The starting design is a 65-residue minibinder with three helices, set against an AraC effector-binding domain-containing protein from Paenibacillus. All structures here are models, and every outcome is a prediction drawn from them, not a measurement.

Target sequence: MNWRIEQREAFEVFGIERNFRFDEAGKIPVFWDECRQNGDYEKLFDAAGGARYPDGRGVPLEDGSFVIHAVCGYSDLGDNAYPYLICALKKPDHNTTGFKVVQIPKATWAVFRSEKTDRIGTEIPILFKQANSEWLPSSGYDHANGPNMEMYYTAPDGNYFEELWIPVKRAS

Starting binder sequence: MIDKIFSYVLNLSMFRLFKLRRKNGGKVDESHIEEILKRLKESGYSDEELEEIAEMLEEYLKKRN

Backbone model:
């Protein structure tokens, strides 16, 4: 399992929010599909300064990352509900009108990196299970109060990889 | 291969357990896990899916309490 610890200062994301009860989490992929089909994904991509090749693929950012990511659980909604945001990293020159802006707090992050794949979107499920069932129980860390992040990348060779970011603190 | 739907359920079930732990002074027990599993069963998850979630939640409880 490929993991590392990173300290990060607070930063902002912006995007499209939907709330899910924990027992409704199976509807999150439908939310992604809805955003792709109703034009909201492309509006967010454009607002975040995204560019496309002639064949329609998104141009990765300088660090290889995609423009669009996701965060979940950045506030406590009560009633077992958690906010989920399809989002981009906010920069000062972005026009975020019509999108929700969320501040992600300063945190210590456990970061889990997937194997490279020829298809994006297949690895976050594997990372969630590995982090929660294999790593957290024996790591000496607890999940801190804060959101999880799903991060998507293009590797230099044109394949893809994904990262799961979990806020952590030393277990007491 | 883990289904994308199932992975989100695993993640939010863990968020629920963390929230219950905070409400109970840093402790959780079997009754909290039973509550989570009951809600998931009422939402239509299969017995196989529930067992996998239960194993994850039970392993966390074993290591932390």
């Amino acid at each position: 399992m490929n993991w590392r610890i990173e300290q990060r200062e607070a930063f902002e994301v912006f995007g499209i929010e939907r709330n899910f009860r924990f027992d409704e989490a199976g509807k999150i992929p439908v939310f992604w599909d809805e955003c792709r089909q109703n034009g909201d994904y492309e509006k967010l991509f454009d607002a975040a300064g995204g560019a496309r090749y002639p064949d329609g693929r998104g141009v990765p950012l300088e660090d290889g990352s995609f423009v669009i990511h996701a965060v979940c659980g950045y506030s406590d909604l009560g009633d077992n509900a958690y906010p989920y945001l399809i989002c981009a990293l906010k920069k000062p020159d972005h026009n975020t009108t019509g999108f929700k802006v969320v501040q992600i707090p300063k945190a210590t992050w456990a970061v889990f990196r997937s194997e490279k794949t020829d298809r994006i979107g297949t690895e976050i499920p594997i990372l969630f299970k590995q982090a929660n069932s294999e790593w957290l129980p024996s790591s000496g860390y607890d999940h801190a109060n804060g959101p999880n992040m799903e991060m998507y990348y293009t590797a230099p060779d044109g394949n893809y990889f994904e990262e799961l970011w979990i806020p952590v603190k030393r277990a007491s | 291969m883990i289904d994308k739907i199932f992975s989100y359920v695993l993640n939010l079930s863990m968020f629920r357990l963390f929230k219950l732990r905070r409400k109970n002074g840093g402790k959780v027990d079997e009754s909290h896990i039973e509550e989570i599993l009951k809600r998931l069963k009422e939402s239509g998850y299969s017995d196989e899916e529930l067992e996998e979630i239960a194993e994850m939640l039970e392993e966390y409880l074993k290591k932390r309490n």

The binder's first helix makes most of the contacts, laying Tyr8, Leu12 and Phe15 against a surface that includes the target's Ala25, Tyr82 and Tyr84. Its second helix sits by the target's Phe22 and Asp23, and its third runs along the target from Lys129 to Asp142. Each mutant is compared with the baseline, the best design so far, and every mutation is in the binder.

## Val9Ala and Leu40Ile

What happens when Val9 shrinks to alanine and Leu40 becomes isoleucine? Computed binding goes down sharply. In the baseline, Val9 touches the target's Ala25, and Leu40 rests on its Phe22 and Asp23. The mutant has no reliable placement, so neither mutation can be singled out.

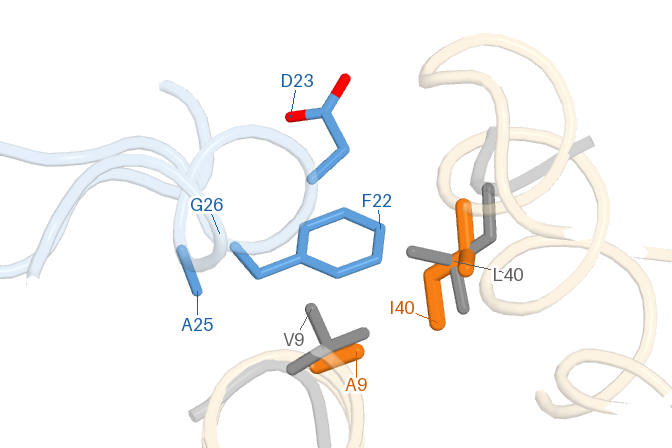
Val9Ala and Leu40Ile overlaid on the baseline pose near target Phe22, Asp23 and Ala25, with old side chains gray, new ones orange and target residues blue. Throughout, dashed lines are the polar contacts of just the one model drawn; the text counts only contacts that most of the models share.

## Asn11Arg and Arg39Lys

How does Asn11Arg fare alongside Arg39Lys? The pair is predicted to be harmful. Arg11 trades a hydrogen bond to the target's Asn148 for a salt bridge to its Glu150, while the binder's Tyr8 loses hold of that glutamate, suggesting competition. In the second helix, Lys39 lacks the arginine's salt bridge to target Asp23. Either change could contribute.

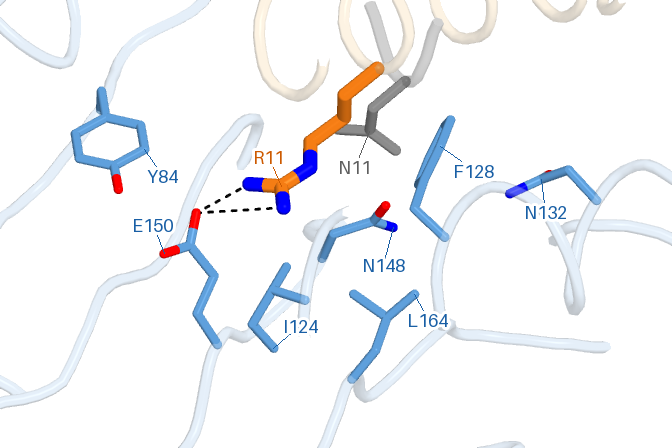
Asn11Arg among target Phe128, Asn148 and Glu150.

## Arg64Gln

What does Arg64Gln do near the end of the third helix? Computed binding goes down. Arg64 forms a salt bridge with the target's Asp142 and hydrogen bonds to the backbone of its Leu136 and Tyr141. Glutamine, shorter and neutral, only grazes Asp142, which probably explains the loss.

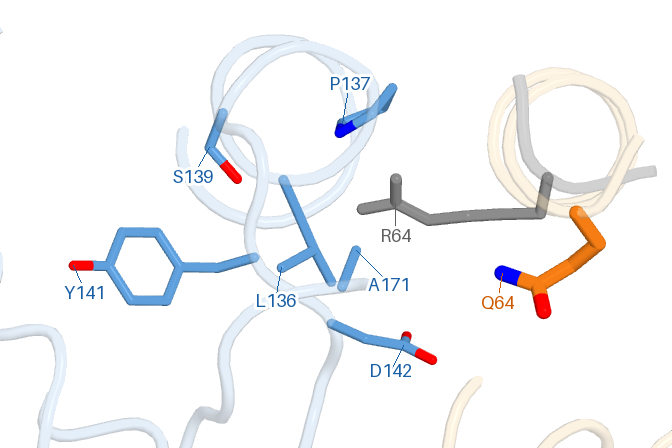
Arg64Gln beside target Leu136, Tyr141 and Asp142.

## Arg64Glu

And if the same position takes a negative charge, as Arg64Glu? This is also predicted to be harmful. Glu64 puts a like charge near the target's Asp142, and the binder's Arg21 loses its own salt bridge there. Both substitutions suggest that this site prefers arginine's charge and reach.

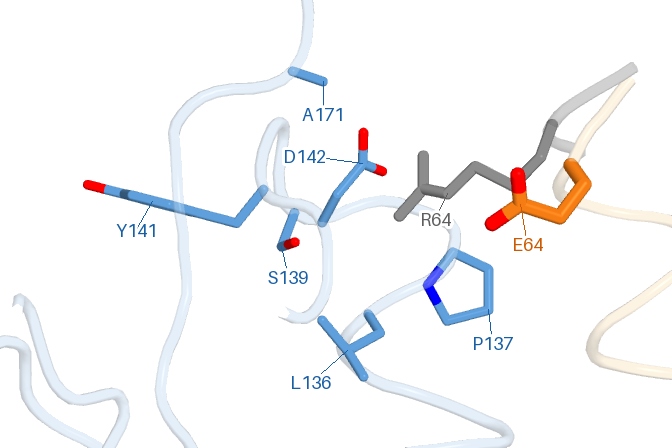
Arg64Glu beside target Leu136, Tyr141 and Asp142.

## Met14Pro and Lys19Tyr

What follows from Met14Pro and Lys19Tyr in the first helix? Computed binding goes down steeply, and the complex becomes uncertain. Met14 only brushes the target's Asn132, but proline tends to disrupt a helix. Tyrosine, meanwhile, cannot reproduce Lys19's salt bridge to target Asp76. Both are plausible causes.

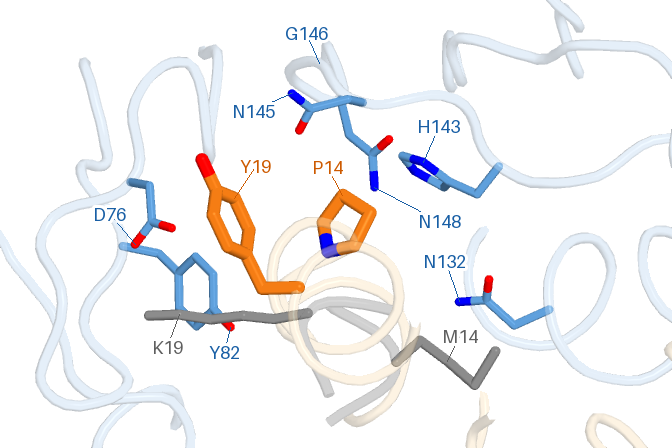
Met14Pro and Lys19Tyr overlaid on the baseline pose near target Asp76 and Asn132.

## Asn11Leu and Glu52Asp

How do Asn11Leu and Glu52Asp affect the interface? Together they are predicted to be harmful. Leu11 lies against the target's Cys72, Phe128 and Asn148 but cannot make asparagine's hydrogen bond. In the third helix, the shorter Asp52 loses the salt bridge to target Lys129. Either missing polar link may matter.

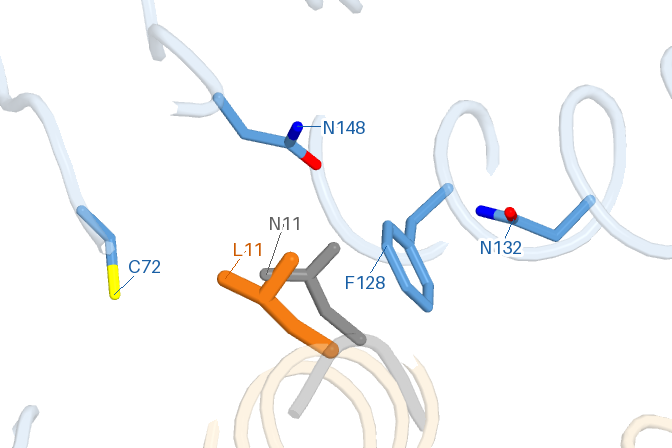
Asn11Leu among target Cys72, Phe128 and Asn148.

## Arg21Trp

What if the binder's Arg21, in the first helix, becomes tryptophan? The mutation is predicted to be very harmful. Arg21 pairs with the target's Asp142, whereas the mutant finds no dependable pose. A bulky, neutral ring seems a poor partner for this acidic spot.

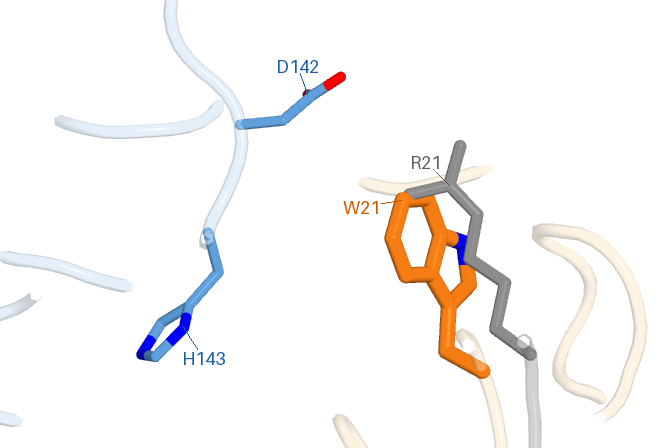
Arg21Trp near target Asp142 and His143.

## Ser7Gln

What comes of lengthening Ser7 to glutamine? Computed binding goes down a long way. Serine sits against the target's Pro125, early in the first helix. The mutant cannot be placed with confidence, so a shortage of room is only a possible explanation.

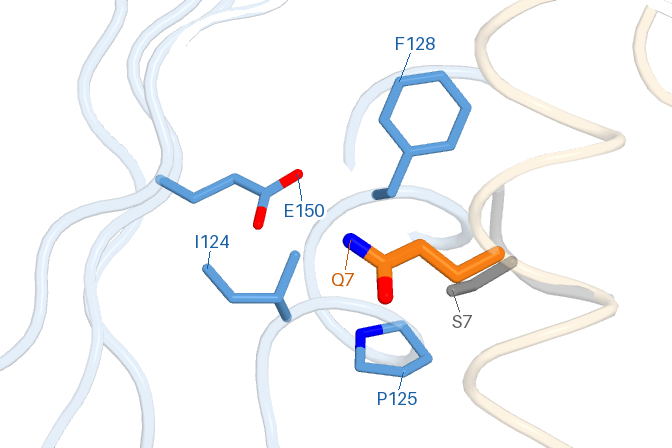
Ser7Gln near target Pro125 and Phe128.

## Ile36Asp

How does the second helix respond to Ile36Asp? The change is predicted to be strongly harmful. Ile36 leans on the target's Phe22, and no convincing complex forms with aspartate. A negative charge probably suits the aromatic ring much less than a hydrocarbon side chain does.

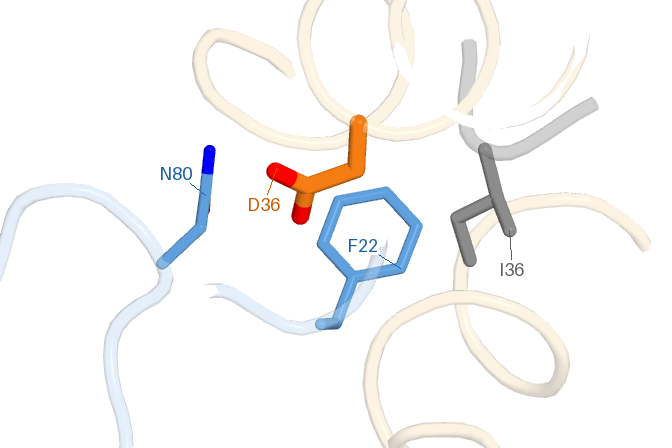
Ile36Asp overlaid on the baseline pose near target Phe22 and Asn80.

## Arg16His and Lys19Arg

What do Arg16His and Lys19Arg bring to the first helix? Computed binding goes up, and both join the baseline. His16 gives up a hydrogen bond to the target's Asn80 but adds packing and a hydrogen bond with its Tyr82. Arg19 keeps the salt bridge to target Asp76 and adds hydrogen bonds to Tyr82 and the Ala81 backbone. This richer network may explain the gain, though the credit cannot be divided.

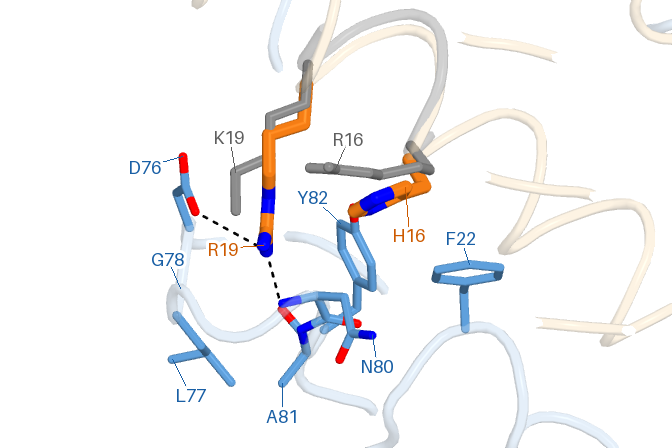
Arg16His and Lys19Arg beside target Asp76, Asn80, Ala81 and Tyr82.

## Leu40Asp and Tyr45Glu

What is the effect of two acids, Leu40Asp and Tyr45Glu? They are predicted to be very harmful. Leu40 covers the target's Phe22 and Asp23, and the loop residue Tyr45 hydrogen bonds to the Asp23 backbone. The mutant's position is unresolved, but repulsion from Asp23 and lost packing are reasonable suspects.

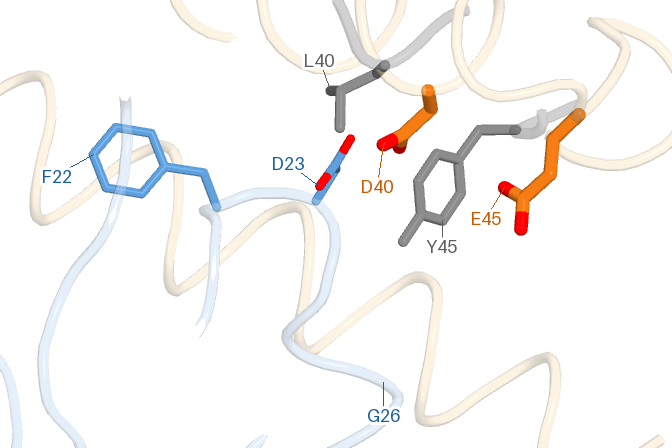
Leu40Asp and Tyr45Glu near target Phe22 and Asp23.

## Lys4Val and Ile36Asn

Where does combining Lys4Val with Ile36Asn lead? Computed binding goes down heavily, with no trustworthy pose. In the baseline, Lys4 touches the target's Pro125 and Ile36 its Phe22. Asparagine may be a poor partner for that ring, as aspartate appears to be, but Val4 could share the blame.

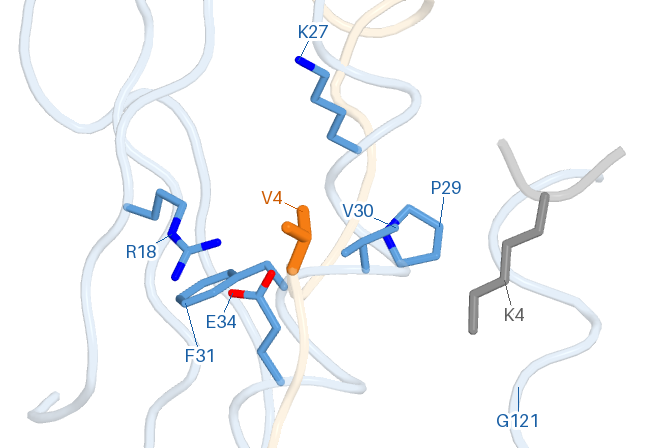
Lys4Val overlaid on the baseline pose near target Pro29 and Gly121.

## Tyr8Gln and Val9Ala

What happens to the first helix with Tyr8Gln and Val9Ala? Computed binding goes down. Gln8 still meets the target's Ala25 and Ile28, but loses the ring's contact with Pro29 and the hydrogen bonds to Tyr84 and Glu150. Ala9 scarcely reaches Ala25. The smaller pair probably leaves this site underfilled.

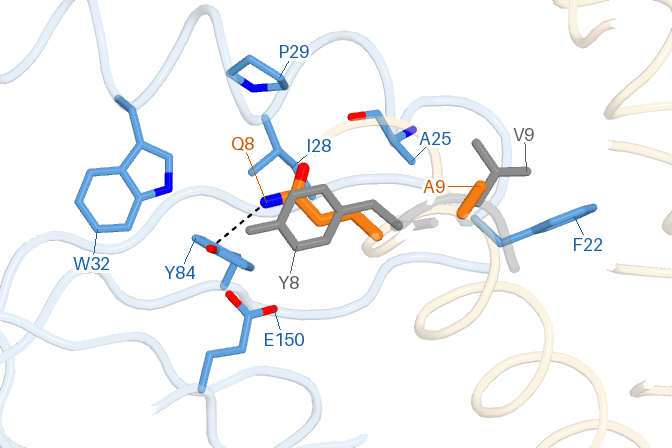
Tyr8Gln and Val9Ala among target Ala25, Ile28, Tyr84 and Glu150.

## Arg39Ile

What does Arg39Ile do in the second helix? It is predicted to be helpful and is carried forward. Arg39 forms a salt bridge with the target's Asp23 but also lies near the target's positive Arg21. Ile39 keeps the packing on Phe22 and Asp23 without either charge interaction. Relief from repulsion and a nonpolar partner for Phe22 may outweigh the lost bridge.

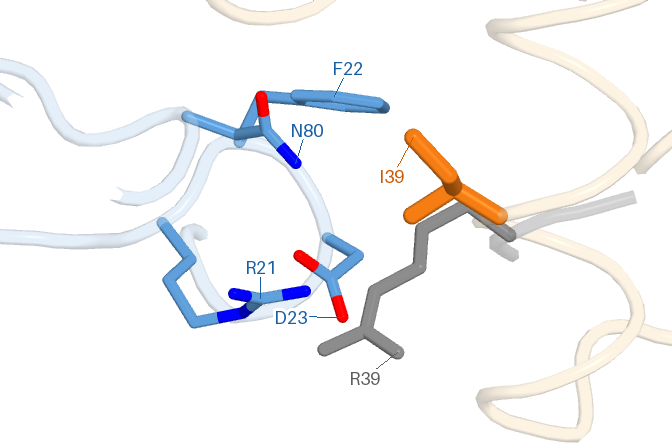
Arg39Ile beside target Arg21, Phe22 and Asp23.

## Leu40Trp

How does Leu40Trp fare next door? Computed binding goes down drastically. Leucine fits against the target's Phe22 and Asp23, while the tryptophan mutant has no settled pose. Since mutants carrying isoleucine or aspartate here also do badly, leucine's particular shape may matter.

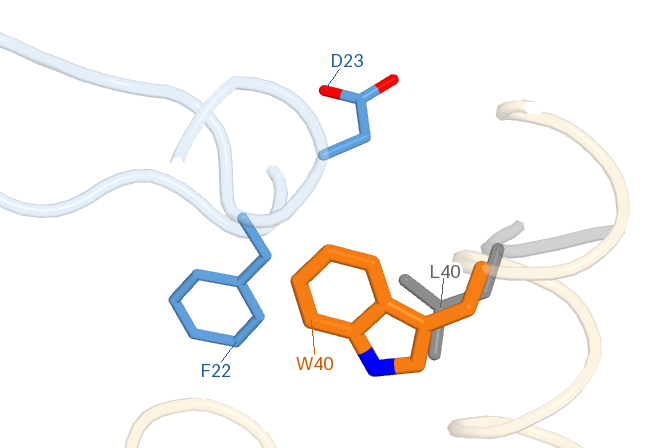
Leu40Trp near target Phe22 and Asp23.

## Ile5Ala

What results from trimming Ile5 to alanine? Computed binding goes up substantially, and Ala5 enters the baseline. Both side chains touch the target's Gly26. With alanine, the binder's Ile2, Lys4 and Leu12 gain contacts with target Pro125, Pro29 and Cys72, respectively. Less bulk may let the first helix seat better.

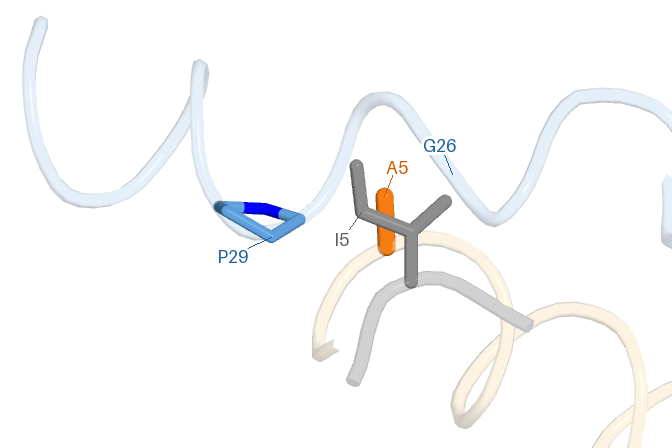
Ile5Ala beside target Gly26 and Pro29.

## Ser7Lys and Ile36Phe

What about Ser7Lys together with Ile36Phe? The combination is predicted to be highly harmful. Lys7 still touches the target's Pro125 but brings positive charge near its Lys129, while Phe36 retains contact with target Phe22. The binder's Ile2 and Leu12 lose their new contacts. Crowding at position 7 would fit the glutamine result too, but Phe36 may contribute.

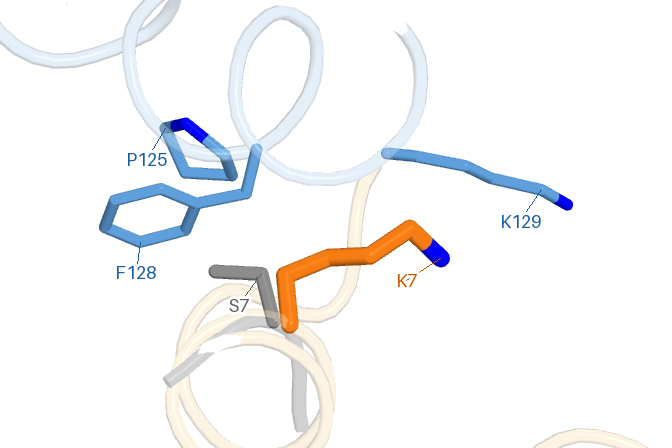
Ser7Lys near target Pro125, Phe128 and Lys129.

## Val9Gln and Met56Trp

How do Val9Gln and Met56Trp turn out? Computed binding goes down markedly, leaving the placement in doubt. Val9 rests on the target's Ala25, and Met56, in the third helix, on its Asn132 and Ser133. Either larger replacement might fit poorly, but the contacts cannot say which.

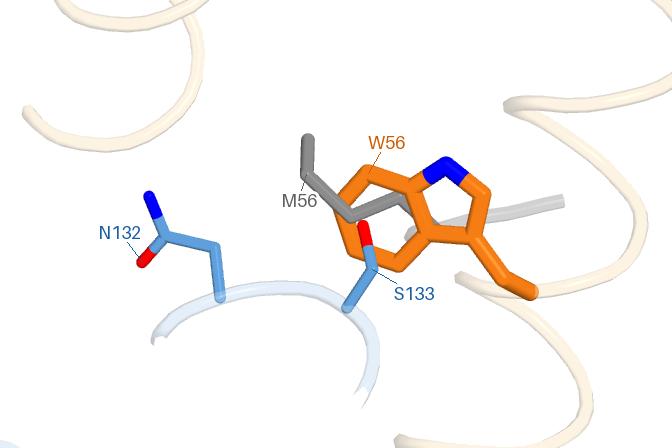
Met56Trp overlaid on the baseline pose near target Asn132 and Ser133.

## Tyr45Trp and Lys63Arg

What changes with Tyr45Trp and Lys63Arg? The pair is predicted to be harmless, with no clear gain, so the baseline stays. Trp45 preserves the hydrogen bond to the target's Asp23 backbone, and Arg63, in the third helix, still touches target Pro137. Similar chemistry seems to do much the same job.

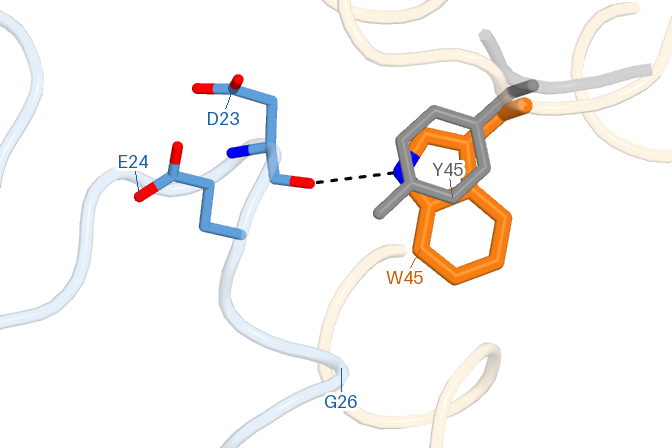
Tyr45Trp near target Asp23, Glu24 and Gly26.

## What the target wants

The best design carries Ile5Ala, Arg16His, Lys19Arg and Arg39Ile. Its interface is modeled with confidence, and its predicted binding is far better than the starting design's.

Final binder sequence: MIDKAFSYVLNLSMFHLFRLRRKNGGKVDESHIEEILKILKESGYSDEELEEIAEMLEEYLKKRN

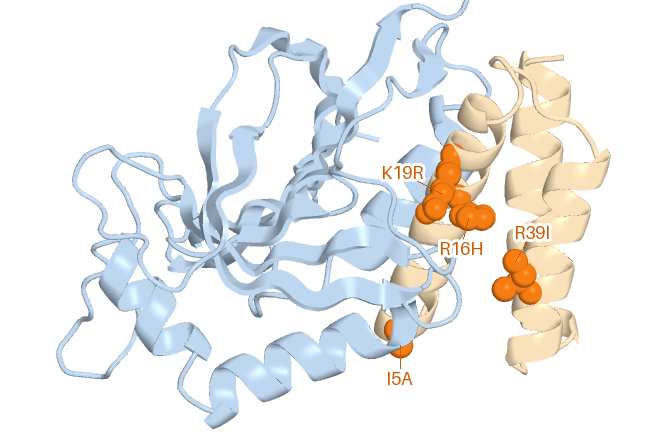
The final complex, with the target pale blue, the binder pale orange and the changed side chains as orange spheres.

The predictions favor a first helix with small side chains at positions 5 and 7, facing the target's Gly26 and Pro125. Binder Tyr8, Val9, Leu12 and Phe15 supply much of the packing, with Tyr8 and Asn11 adding hydrogen bonds. His16 and Arg19 are favored as a pair around the target's Tyr82.

On the second helix, the models prefer nonpolar Ile36, Ile39 and Leu40 against the target's Phe22. They also favor keeping the binder's Arg21 and Arg64 beside the target's Asp142.

The clearest things to avoid, by these predictions, are a longer side chain at position 7, an acid at 36, tryptophan at 21 or 40, and a neutral or acidic replacement for Arg64. Proline in the first helix and added acids near the target's Asp23 also look risky, though that evidence comes only from paired mutations.